The target is a bacterial ribonuclease 3.

Target sequence: MGFAQKTLQITFNDIELLVTAFTHRSYLNEHRKSTSEHNERMEFLGDAVLELVVTEHLYLAYDEPEGVLTNWRSSMVRTESIGAAAQKLGFEEYLRLSRGEKRGSERARQQILANSFEAVTGAIYLDQGYVVSKKFIEDNILVNLAEVLKTGSWMDAKSRLQELSQSEENETPTYKVLEEDGPDHEKQFTVGVFIKNDLRGKGSGPSKQDAQQKAAEEALKKYD

Starting nanobody, numbered sequentially along the chain: QVQLVESGGGLAQAGGSLRLSCAASGRTSDIVAYAWFRQPPGKEREFVAAGFESSGETYYADSVKGRFTISRDNAKNTVYLQMNSLKPEDTAVYYCAAQASDEGDPADLDIYWGQGTQVTVSS

Structure prediction before any mutation:
Amino acid sequence: MGFAQKTLQITFNDIELLVTAFTHRSYLNEHRKSTSEHNERMEFLGDAVLELVVTEHLYLAYDEPEGVLTNWRSSMVRTESIGAAAQKLGFEEYLRLSRGEKRGSERARQQILANSFEAVTGAIYLDQGYVVSKKFIEDNILVNLAEVLKTGSWMDAKSRLQELSQSEENETPTYKVLEEDGPDHEKQFTVGVFIKNDLRGKGSGPSKQDAQQKAAEEALKKYD
Amino acid sequence: QVQLVESGGGLAQAGGSLRLSCAASGRTSDIVAYAWFRQPPGKEREFVAAGFESSGETYYADSVKGRFTISRDNAKNTVYLQMNSLKPEDTAVYYCAAQASDEGDPADLDIYWGQGTQVTVSS
Repeated sequence: MGFAQKTLQITFNDIELLVTAFTHRSYLNEHRKSTSEHNERMEFLGDAVLELVVTEHLYLAYDEPEGVLTNWRSSMVRTESIGAAAQKLGFEEYLRLSRGEKRGSERARQQILANSFEAVTGAIYLDQGYVVSKKFIEDNILVNLAEVLKTGSWMDAKSRLQELSQSEENETPTYKVLEEDGPDHEKQFTVGVFIKNDLRGKGSGPSKQDAQQKAAEEALKKYD
Repeated sequence: QVQLVESGGGLAQAGGSLRLSCAASGRTSDIVAYAWFRQPPGKEREFVAAGFESSGETYYADSVKGRFTISRDNAKNTVYLQMNSLKPEDTAVYYCAAQASDEGDPADLDIYWGQGTQVTVSS
């Protein structure tokens, strides 16, 4: 973990937080004598810190309506984006995984990397506080906002699905909330996307728009 | 519902100019953003430019920045794409898009697309 601290440019007061952040559940299944915890609770905390920092930045820096800012946030904090940030930081070298998980697909690896980014964010928050966490997120996530804006990625999955459904089926997708769970401050939405009343995909997220993007991503897979 | 109709496409010479128009109708007061996308021959649709209603801010793909300008005529509910210094690589079907707030939930955005207009740039 000494190399991980040098990569992050952060000296932890409690290095075991960083060890936990890199510990996948599969590692503990193969190392039953380990006293380490897996990273899932730390990921839970880190997700909230990440959302807060990105939301705060958008609120303070941009004069756009909530729906626009929600779309921009989704583009920066989705699995693909935070997984890519973790990969750029070299987190793959520090992951504690089972042998089976080390040989997993690229998609499975992206998810593990994204989860570890959130867990490391949680570890930084617990050990160093909000200000250091904010700097970490600014340097590794918020730097991507300019690219998000000039590539139009804030419109990617929903707009691509609408294009395909109109061109291939002469239909327009519709989105319906299928389920709302959790307390008001941690609301979780499940959304279905329908083309001619046929359910084509489902997605979940902390906002209707995030869930819609994920539903659209699933539906796009059915076109190839 | 919002409807979008593009016009102004056609044939141009390299180095020339065209101006695309996108007329919006229906519930246009709910529109928060306009965008142009294009689909070059044999490629996937790609982003060109966007403009945001509230801020007036505009954003451009690197390939068109400095050559293309998105603008809006609020009185006519029409958005424009002024395309200058055209290149053969700009040949594509150009699509207008708009994001609009859902009637029941302003945080919930719907996207609407036009039918597309062909732009052909010969060398």

All structures and effects described here come from computation, and none has been measured in an experiment.

Incorporating Val32Thr/Phe52Glu/Ser55Thr/Ala97Leu is predicted to reduce affinity sharply relative to the starting design, which serves as the initial reference. In that reference, binder Val32 in CDR1 rests on target Pro65 and Val68, while in CDR2 Phe52 lies against target Glu64, Val68, Trp72 and Trp154 and Ser55 hydrogen-bonds to target Glu64. Ala97 in CDR3 only grazes target Met155. The candidate cannot be placed reliably on the target, so the new side chains' contacts are unknown and no single replacement can be blamed.

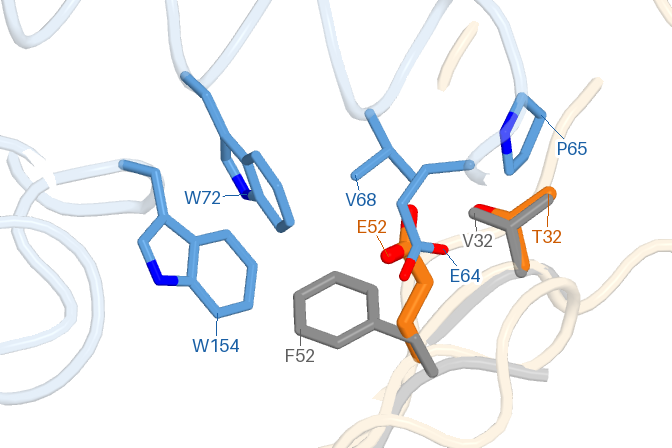
Phe52Glu and Val32Thr laid onto the reference pose near target Glu64, Pro65, Val68, Trp72 and Trp154, with old side chains gray, new ones orange and target residues blue. Each close-up shows one of several predicted models, with close polar atoms joined by dashes; the text goes by what most predictions agree on, which may be fewer bonds.

Bearing the Phe52Glu replacement alone, the binder is expected to bind the target far less strongly. Again no dependable pose emerges, so this change is sufficient to disrupt the modelled complex. The likely reason is that a carboxylate cannot stand in for an aromatic ring among the target's valine and tryptophans, and would also face the negative charge of target Glu64.

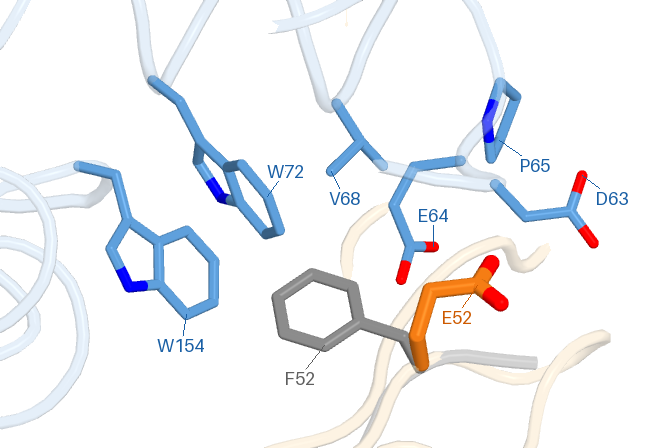
Phe52Glu laid onto the reference pose, with target Glu64, Val68, Trp72 and Trp154.

Phe52Leu/Ser54Ala/Ala107Pro/Tyr112His leaves the predicted hold on the target much looser than that of the reference. Leu52 retains target Glu64 and both tryptophans but no longer reaches Val68, and Ala54 settles against target Pro65. In CDR3, Pro107 gives up the alanine's contact with target Glu66, and His112 merely brushes target Asp210. Binder Arg45 gains a salt bridge to target Asp156, though close to the like-charged Lys158, while Ala50 and Gln99 lose their packing on target Trp154 and Phe37 leaves target Met155. Thinner coverage of this hydrophobic surface may explain the loss.

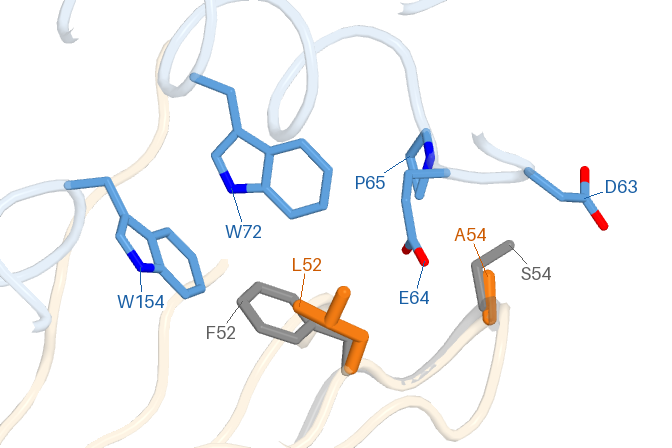
Phe52Leu and Ser54Ala, with the reference laid onto the new pose, near target Glu64, Pro65, Trp72 and Trp154.

For the Ala35Gly/Ser55Asn/Asp108Pro/Ile111Leu candidate, computed affinity relative to the reference falls steeply. Binder Ala35 and Ile111 both pack on target Met155 in the reference, Ser55 bonds to target Glu64, and Asp108 has no stable partner. Glycine removes a contacting methyl group and proline restricts the CDR3 backbone, but without a credible pose these remain only possible causes.

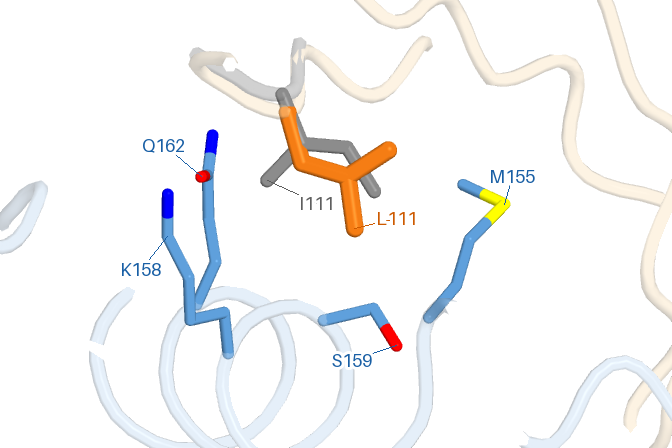
Ile111Leu laid onto the reference pose, with target Met155, Lys158, Ser159 and Gln162.

In comparison to the reference, the binder carrying Tyr59Arg shows a large predicted loss of affinity. The CDR2 tyrosine lies on target Leu149, and with arginine in its place the binding pose becomes uncertain. A flat, largely nonpolar ring presumably covers the leucine better than a flexible, charged side chain.

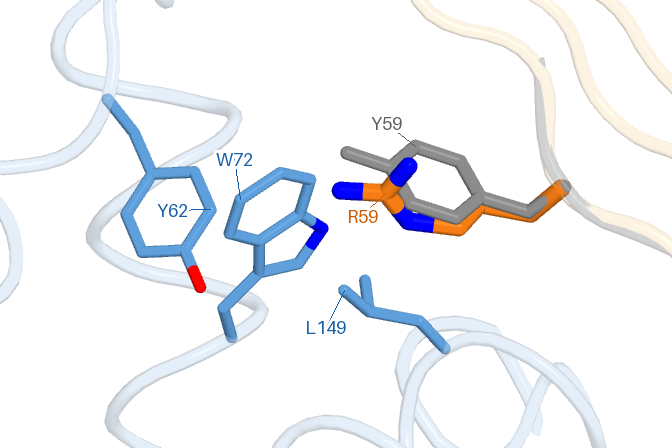
Tyr59Arg laid onto the reference pose, with target Tyr62, Trp72 and Leu149.

Incorporating Ile111Thr is predicted to boost affinity, and this candidate becomes the reference. The CDR3 isoleucine packs on target Met155, whereas the threonine packs on target Gln213. The binder's framework contacts shift as well: Phe37 gains target Gly152, Glu44 meets target Gln162, and Arg45 forms a salt bridge with target Asp156. Some packing is lost, namely that of binder Phe47, Phe52 and Asp62 on target Thr151, Glu64 and Lys150, respectively. Threonine keeps the branched shape of isoleucine but is smaller and more polar, which may suit the glutamine and let the binder seat itself differently.

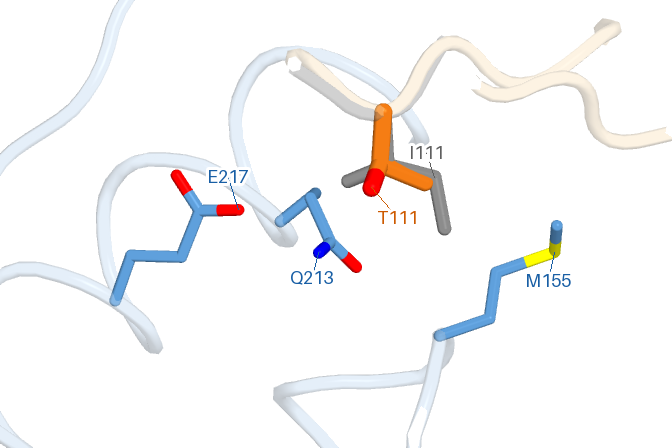
Ile111Thr, with the reference laid onto the new pose, near target Met155, Gln213 and Glu217.

Bearing the Ala107Ser replacement, the binder is modelled to bind with essentially unchanged strength. Serine rests on target Glu66 just as alanine does, so the added hydroxyl appears to be tolerated without contributing. The reference keeps its alanine.

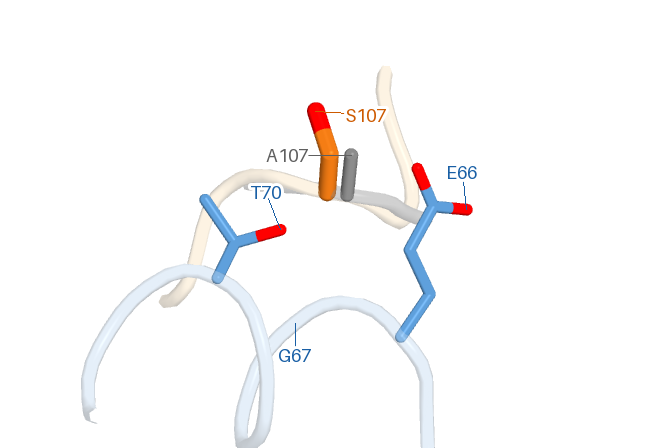
Ala107Ser with target Glu66, Gly67 and Thr70.

Ala33Met/Ala50Tyr/Gln99Val/Ala107Val leaves the computed hold on the target far looser. Several new contacts look attractive: Met33 extends from target Trp154 to Met155, Tyr50 hydrogen-bonds to target Trp154 and the backbone of Leu149, and Val107 adds target Gly67. Val99, however, keeps only target Met155, forfeiting the glutamine's packing on Trp154 and its hydrogen bonds to target Asn71 and the Trp154 backbone. Binder Phe37 and Phe47 also lose target Asp156 and Gly152, respectively. Either the lost polar anchor or crowding around the tryptophan could outweigh the gains.

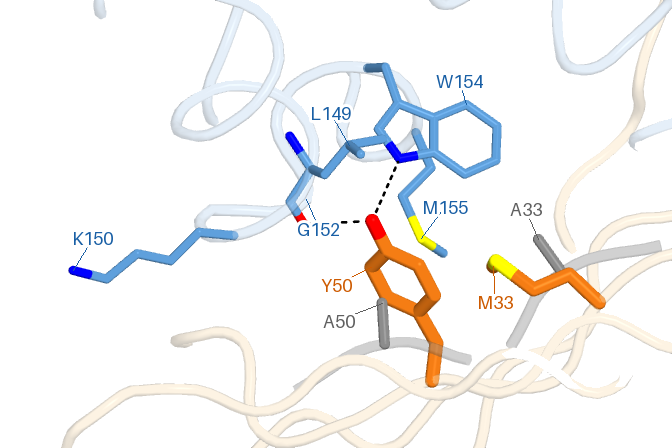
Ala50Tyr and Ala33Met with target Leu149, Lys150, Gly152, Trp154 and Met155.

For the Ala33Asp candidate, predicted affinity relative to the reference drops markedly. The CDR1 alanine sits against target Trp154, but aspartate abandons that contact and only skims target Asn71 and Met155. The effect spreads to CDR2, where binder Ser54 and Ser55 lose contacts with target Glu64 and Tyr59 parts from target Ala146. A charge is probably costly to bury here, and a side chain larger than alanine may also displace the binder.

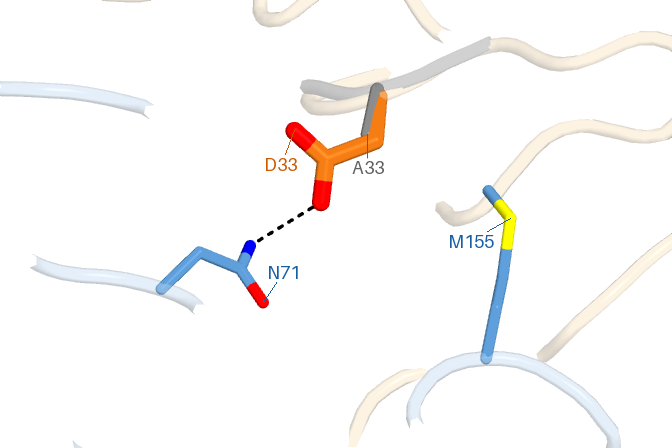
Ala33Asp, with the reference laid onto the new pose, near target Asn71 and Met155.

In comparison to the reference, the binder carrying Ser54Gly/Pro106Ser/Ala107Ser/Thr111Ala shows a loss of modelled affinity. Gly54 lacks the serine's hydrogen bond to the backbone of target Asp63, and Ala111 lacks the threonine's packing on target Gln213. Ser106 preserves the main-chain hydrogen bond to target Gly67 and adds a bond to Glu66, although Ser107 now makes only glancing contact. Since Ala107Ser is neutral alone, the cost more plausibly lies with the other replacements, perhaps the trimming at positions 54 and 111.

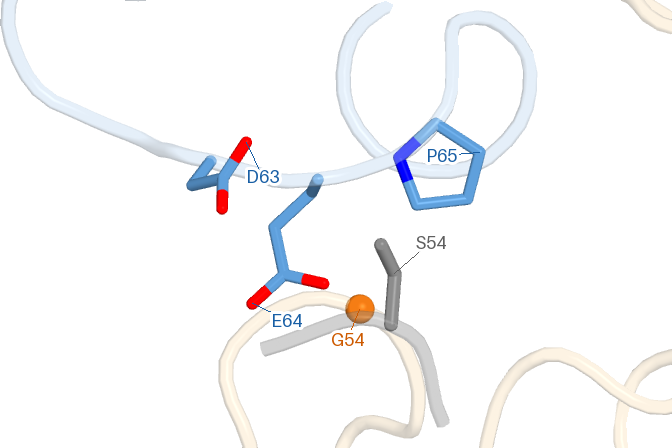
Ser54Gly with target Asp63, Glu64 and Pro65.

Incorporating Asp102Pro/Ala107Ser/Asp108Ala/Tyr112Asn is expected to boost affinity, and all these CDR3 replacements pass into the new reference. Asn112 packs on and hydrogen-bonds to target Asp210, which the tyrosine scarcely reaches. Ser107 stays on target Glu66, Ala108 lightly touches target Gly67, and position 102 has no lasting contact before or after. Binder Glu44 gains a hydrogen bond to target Gln162 and Ala97 closes on target Met155, while Gln99's bond to target Asn71 and Ser55's backbone bond to target Glu64 disappear. The new amide and the removal of negative charge from a loop near acidic target residues are both plausible benefits, but neither is tested alone.

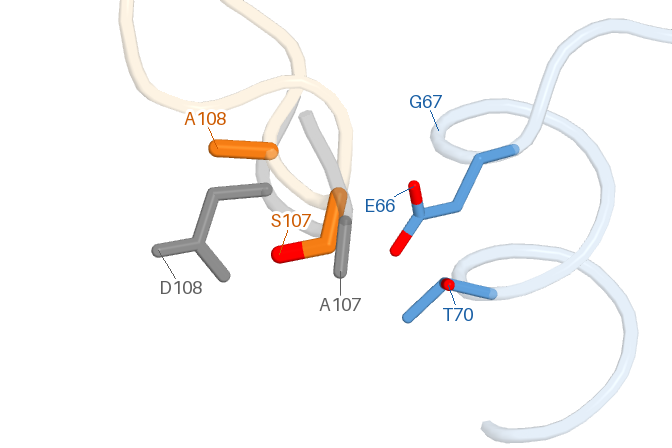
Ala107Ser and Asp108Ala with target Glu66, Gly67 and Thr70.

Bearing Ala98Gly/Pro106Ala/Ser107Gly/Leu109Glu, the binder is predicted to bind much less strongly. Position 98 remains marginal to target Met155, but the later part of CDR3 detaches: Ala106 loses the main-chain bond to target Gly67, and Gly107 leaves target Glu66. Glu109 exchanges the leucine's packing on target Gly67 and Asn71 for a faint contact with the like-charged Glu217. New contacts from binder Gln3 and Trp113 to target Pro206 and Ser207 evidently do not compensate. Added flexibility and a misplaced charge may together unseat the loop.

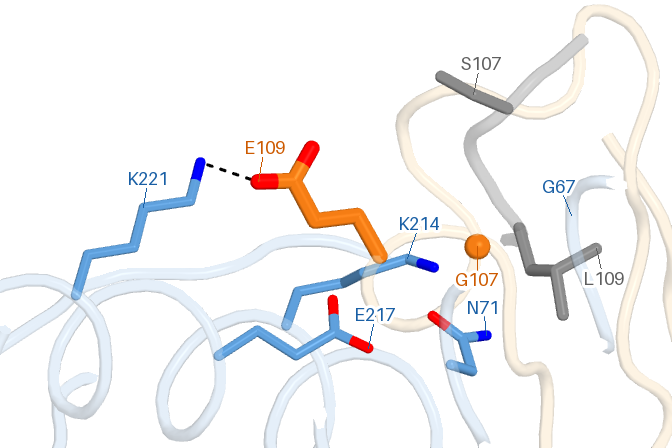
Leu109Glu and Ser107Gly, with the reference laid onto the new pose, near target Gly67, Asn71, Lys214 and Glu217.

Ala33Lys/Tyr59Met/Ser107His/Asn112Lys leaves the modelled hold on the target considerably looser. Lys33 keeps target Trp154 and adds hydrogen bonds to target Asn71 and Ser153, but Met59 retains only target Leu149, losing Ala146, and His107 slips off target Glu66. Lys112 might seem a natural partner for target Asp210, yet it loses that contact and lies near target Lys158, where repulsion is likely. Binder Val32, Phe37 and Phe47 also shed contacts, suggesting a poorer overall fit.

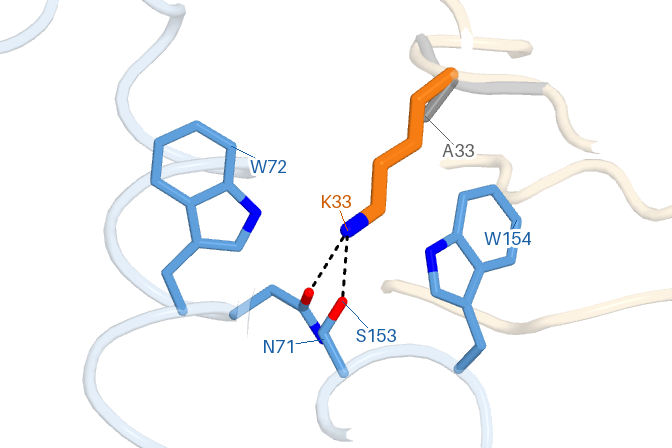
Ala33Lys, with the reference laid onto the new pose, near target Asn71, Trp72, Ser153 and Trp154.

For the Ala33Val/Ala50Leu/Pro106Thr/Leu109Phe candidate, expected affinity relative to the reference falls a long way. No trustworthy pose is obtained. In the reference both alanines lie against target Trp154, Pro106 bonds through its backbone to target Gly67, and Leu109 covers target Gly67 and Asn71. Extra bulk at these close contacts could prevent the surfaces from meeting, although the responsible replacement cannot be identified.

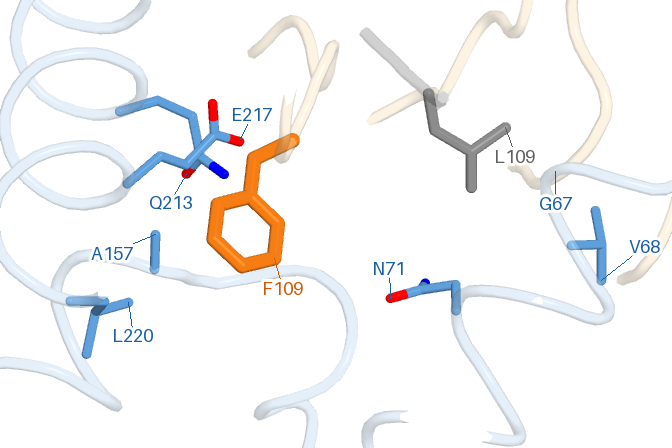
Leu109Phe laid onto the reference pose, with target Gly67, Val68, Asn71, Gln213 and Glu217.

In comparison to the reference, the binder carrying Ala33Tyr/Ser54Lys/Ser107Leu/Ala108Tyr shows a severe loss of computed affinity. The original small residues lie beside target Trp154, Asp63, Glu66 and Gly67, respectively, and each gives way to a much larger one. Steric interference is a reasonable inference, but the candidate has no convincing pose in which to check it.

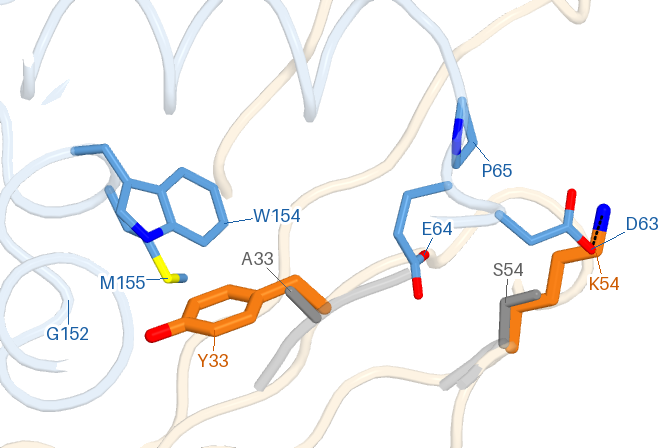
Ala33Tyr and Ser54Lys with target Asp63, Glu64, Pro65, Trp154 and Met155.

Incorporating Ala33Val/Ser55Val/Ser107Asn/Asn112Leu is predicted to reduce affinity greatly. Val33 touches more of the target, reaching Val68 and Met155 as well as Trp154, but binder Phe52 loses target Val68, Ala97 loses target Met155, and Gln99 loses its bond to the target Trp154 backbone. Val55 and Leu112 cannot make their predecessors' side-chain hydrogen bonds to target Glu64 and Asp210, and Asn107 hardly meets target Glu66. The added nonpolar contact seems a poor exchange for these polar interactions.

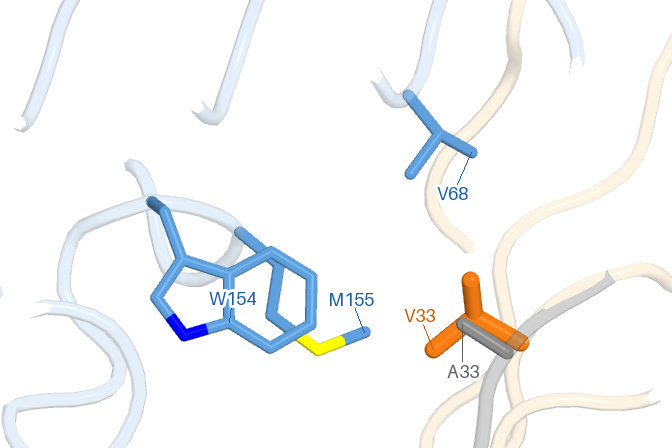
Ala33Val with target Val68, Trp154 and Met155.

The best design overall therefore carries Asp102Pro/Ala107Ser/Asp108Ala/Ile111Thr/Tyr112Asn, all in CDR3. Its predicted binding is far better than that of the starting design, and its interface is modelled with confidence.

Final sequence: QVQLVESGGGLAQAGGSLRLSCAASGRTSDIVAYAWFRQPPGKEREFVAAGFESSGETYYADSVKGRFTISRDNAKNTVYLQMNSLKPEDTAVYYCAAQASPEGDPSALDTNWGQGTQVTVSS

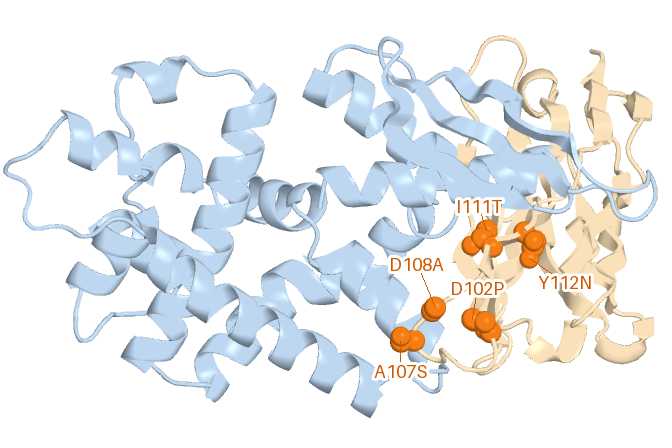
The whole final complex, with the target pale blue, the binder pale orange and the side chains that differ from the start as orange spheres.

The predictions favor a binder that covers the target's hydrophobic surface closely and surrounds it with short polar contacts. Aromatic Phe52 should be kept against target Val68, Trp72 and Trp154, and Tyr59 against target Leu149. Small alanines at binder positions 33, 35 and 50 fit around target Trp154 and Met155, supported by Phe37, Trp113 and the packing and backbone-directed hydrogen bond of Gln99. Every candidate that enlarges position 33 fares much worse, although only aspartate is tested alone.

Around this core, the models favor binder Ser54 and Ser55 at target Asp63 and Glu64, Pro106 and Leu109 at target Gly67, alanine or serine at position 107, threonine at 111 against target Gln213 and, less certainly, asparagine at 112 against target Asp210. Binder Arg45, Asp62 and Asp110 supply salt bridges to target Asp156, Lys150 and Lys214, respectively. The clearest changes to avoid are the charged replacements at positions 33, 52 and 59, each damaging by itself in the predictions. Combined replacements also caution against bulk at the small positions, glycines in CDR3 and nonpolar substitutes for the hydrogen-bonding side chains.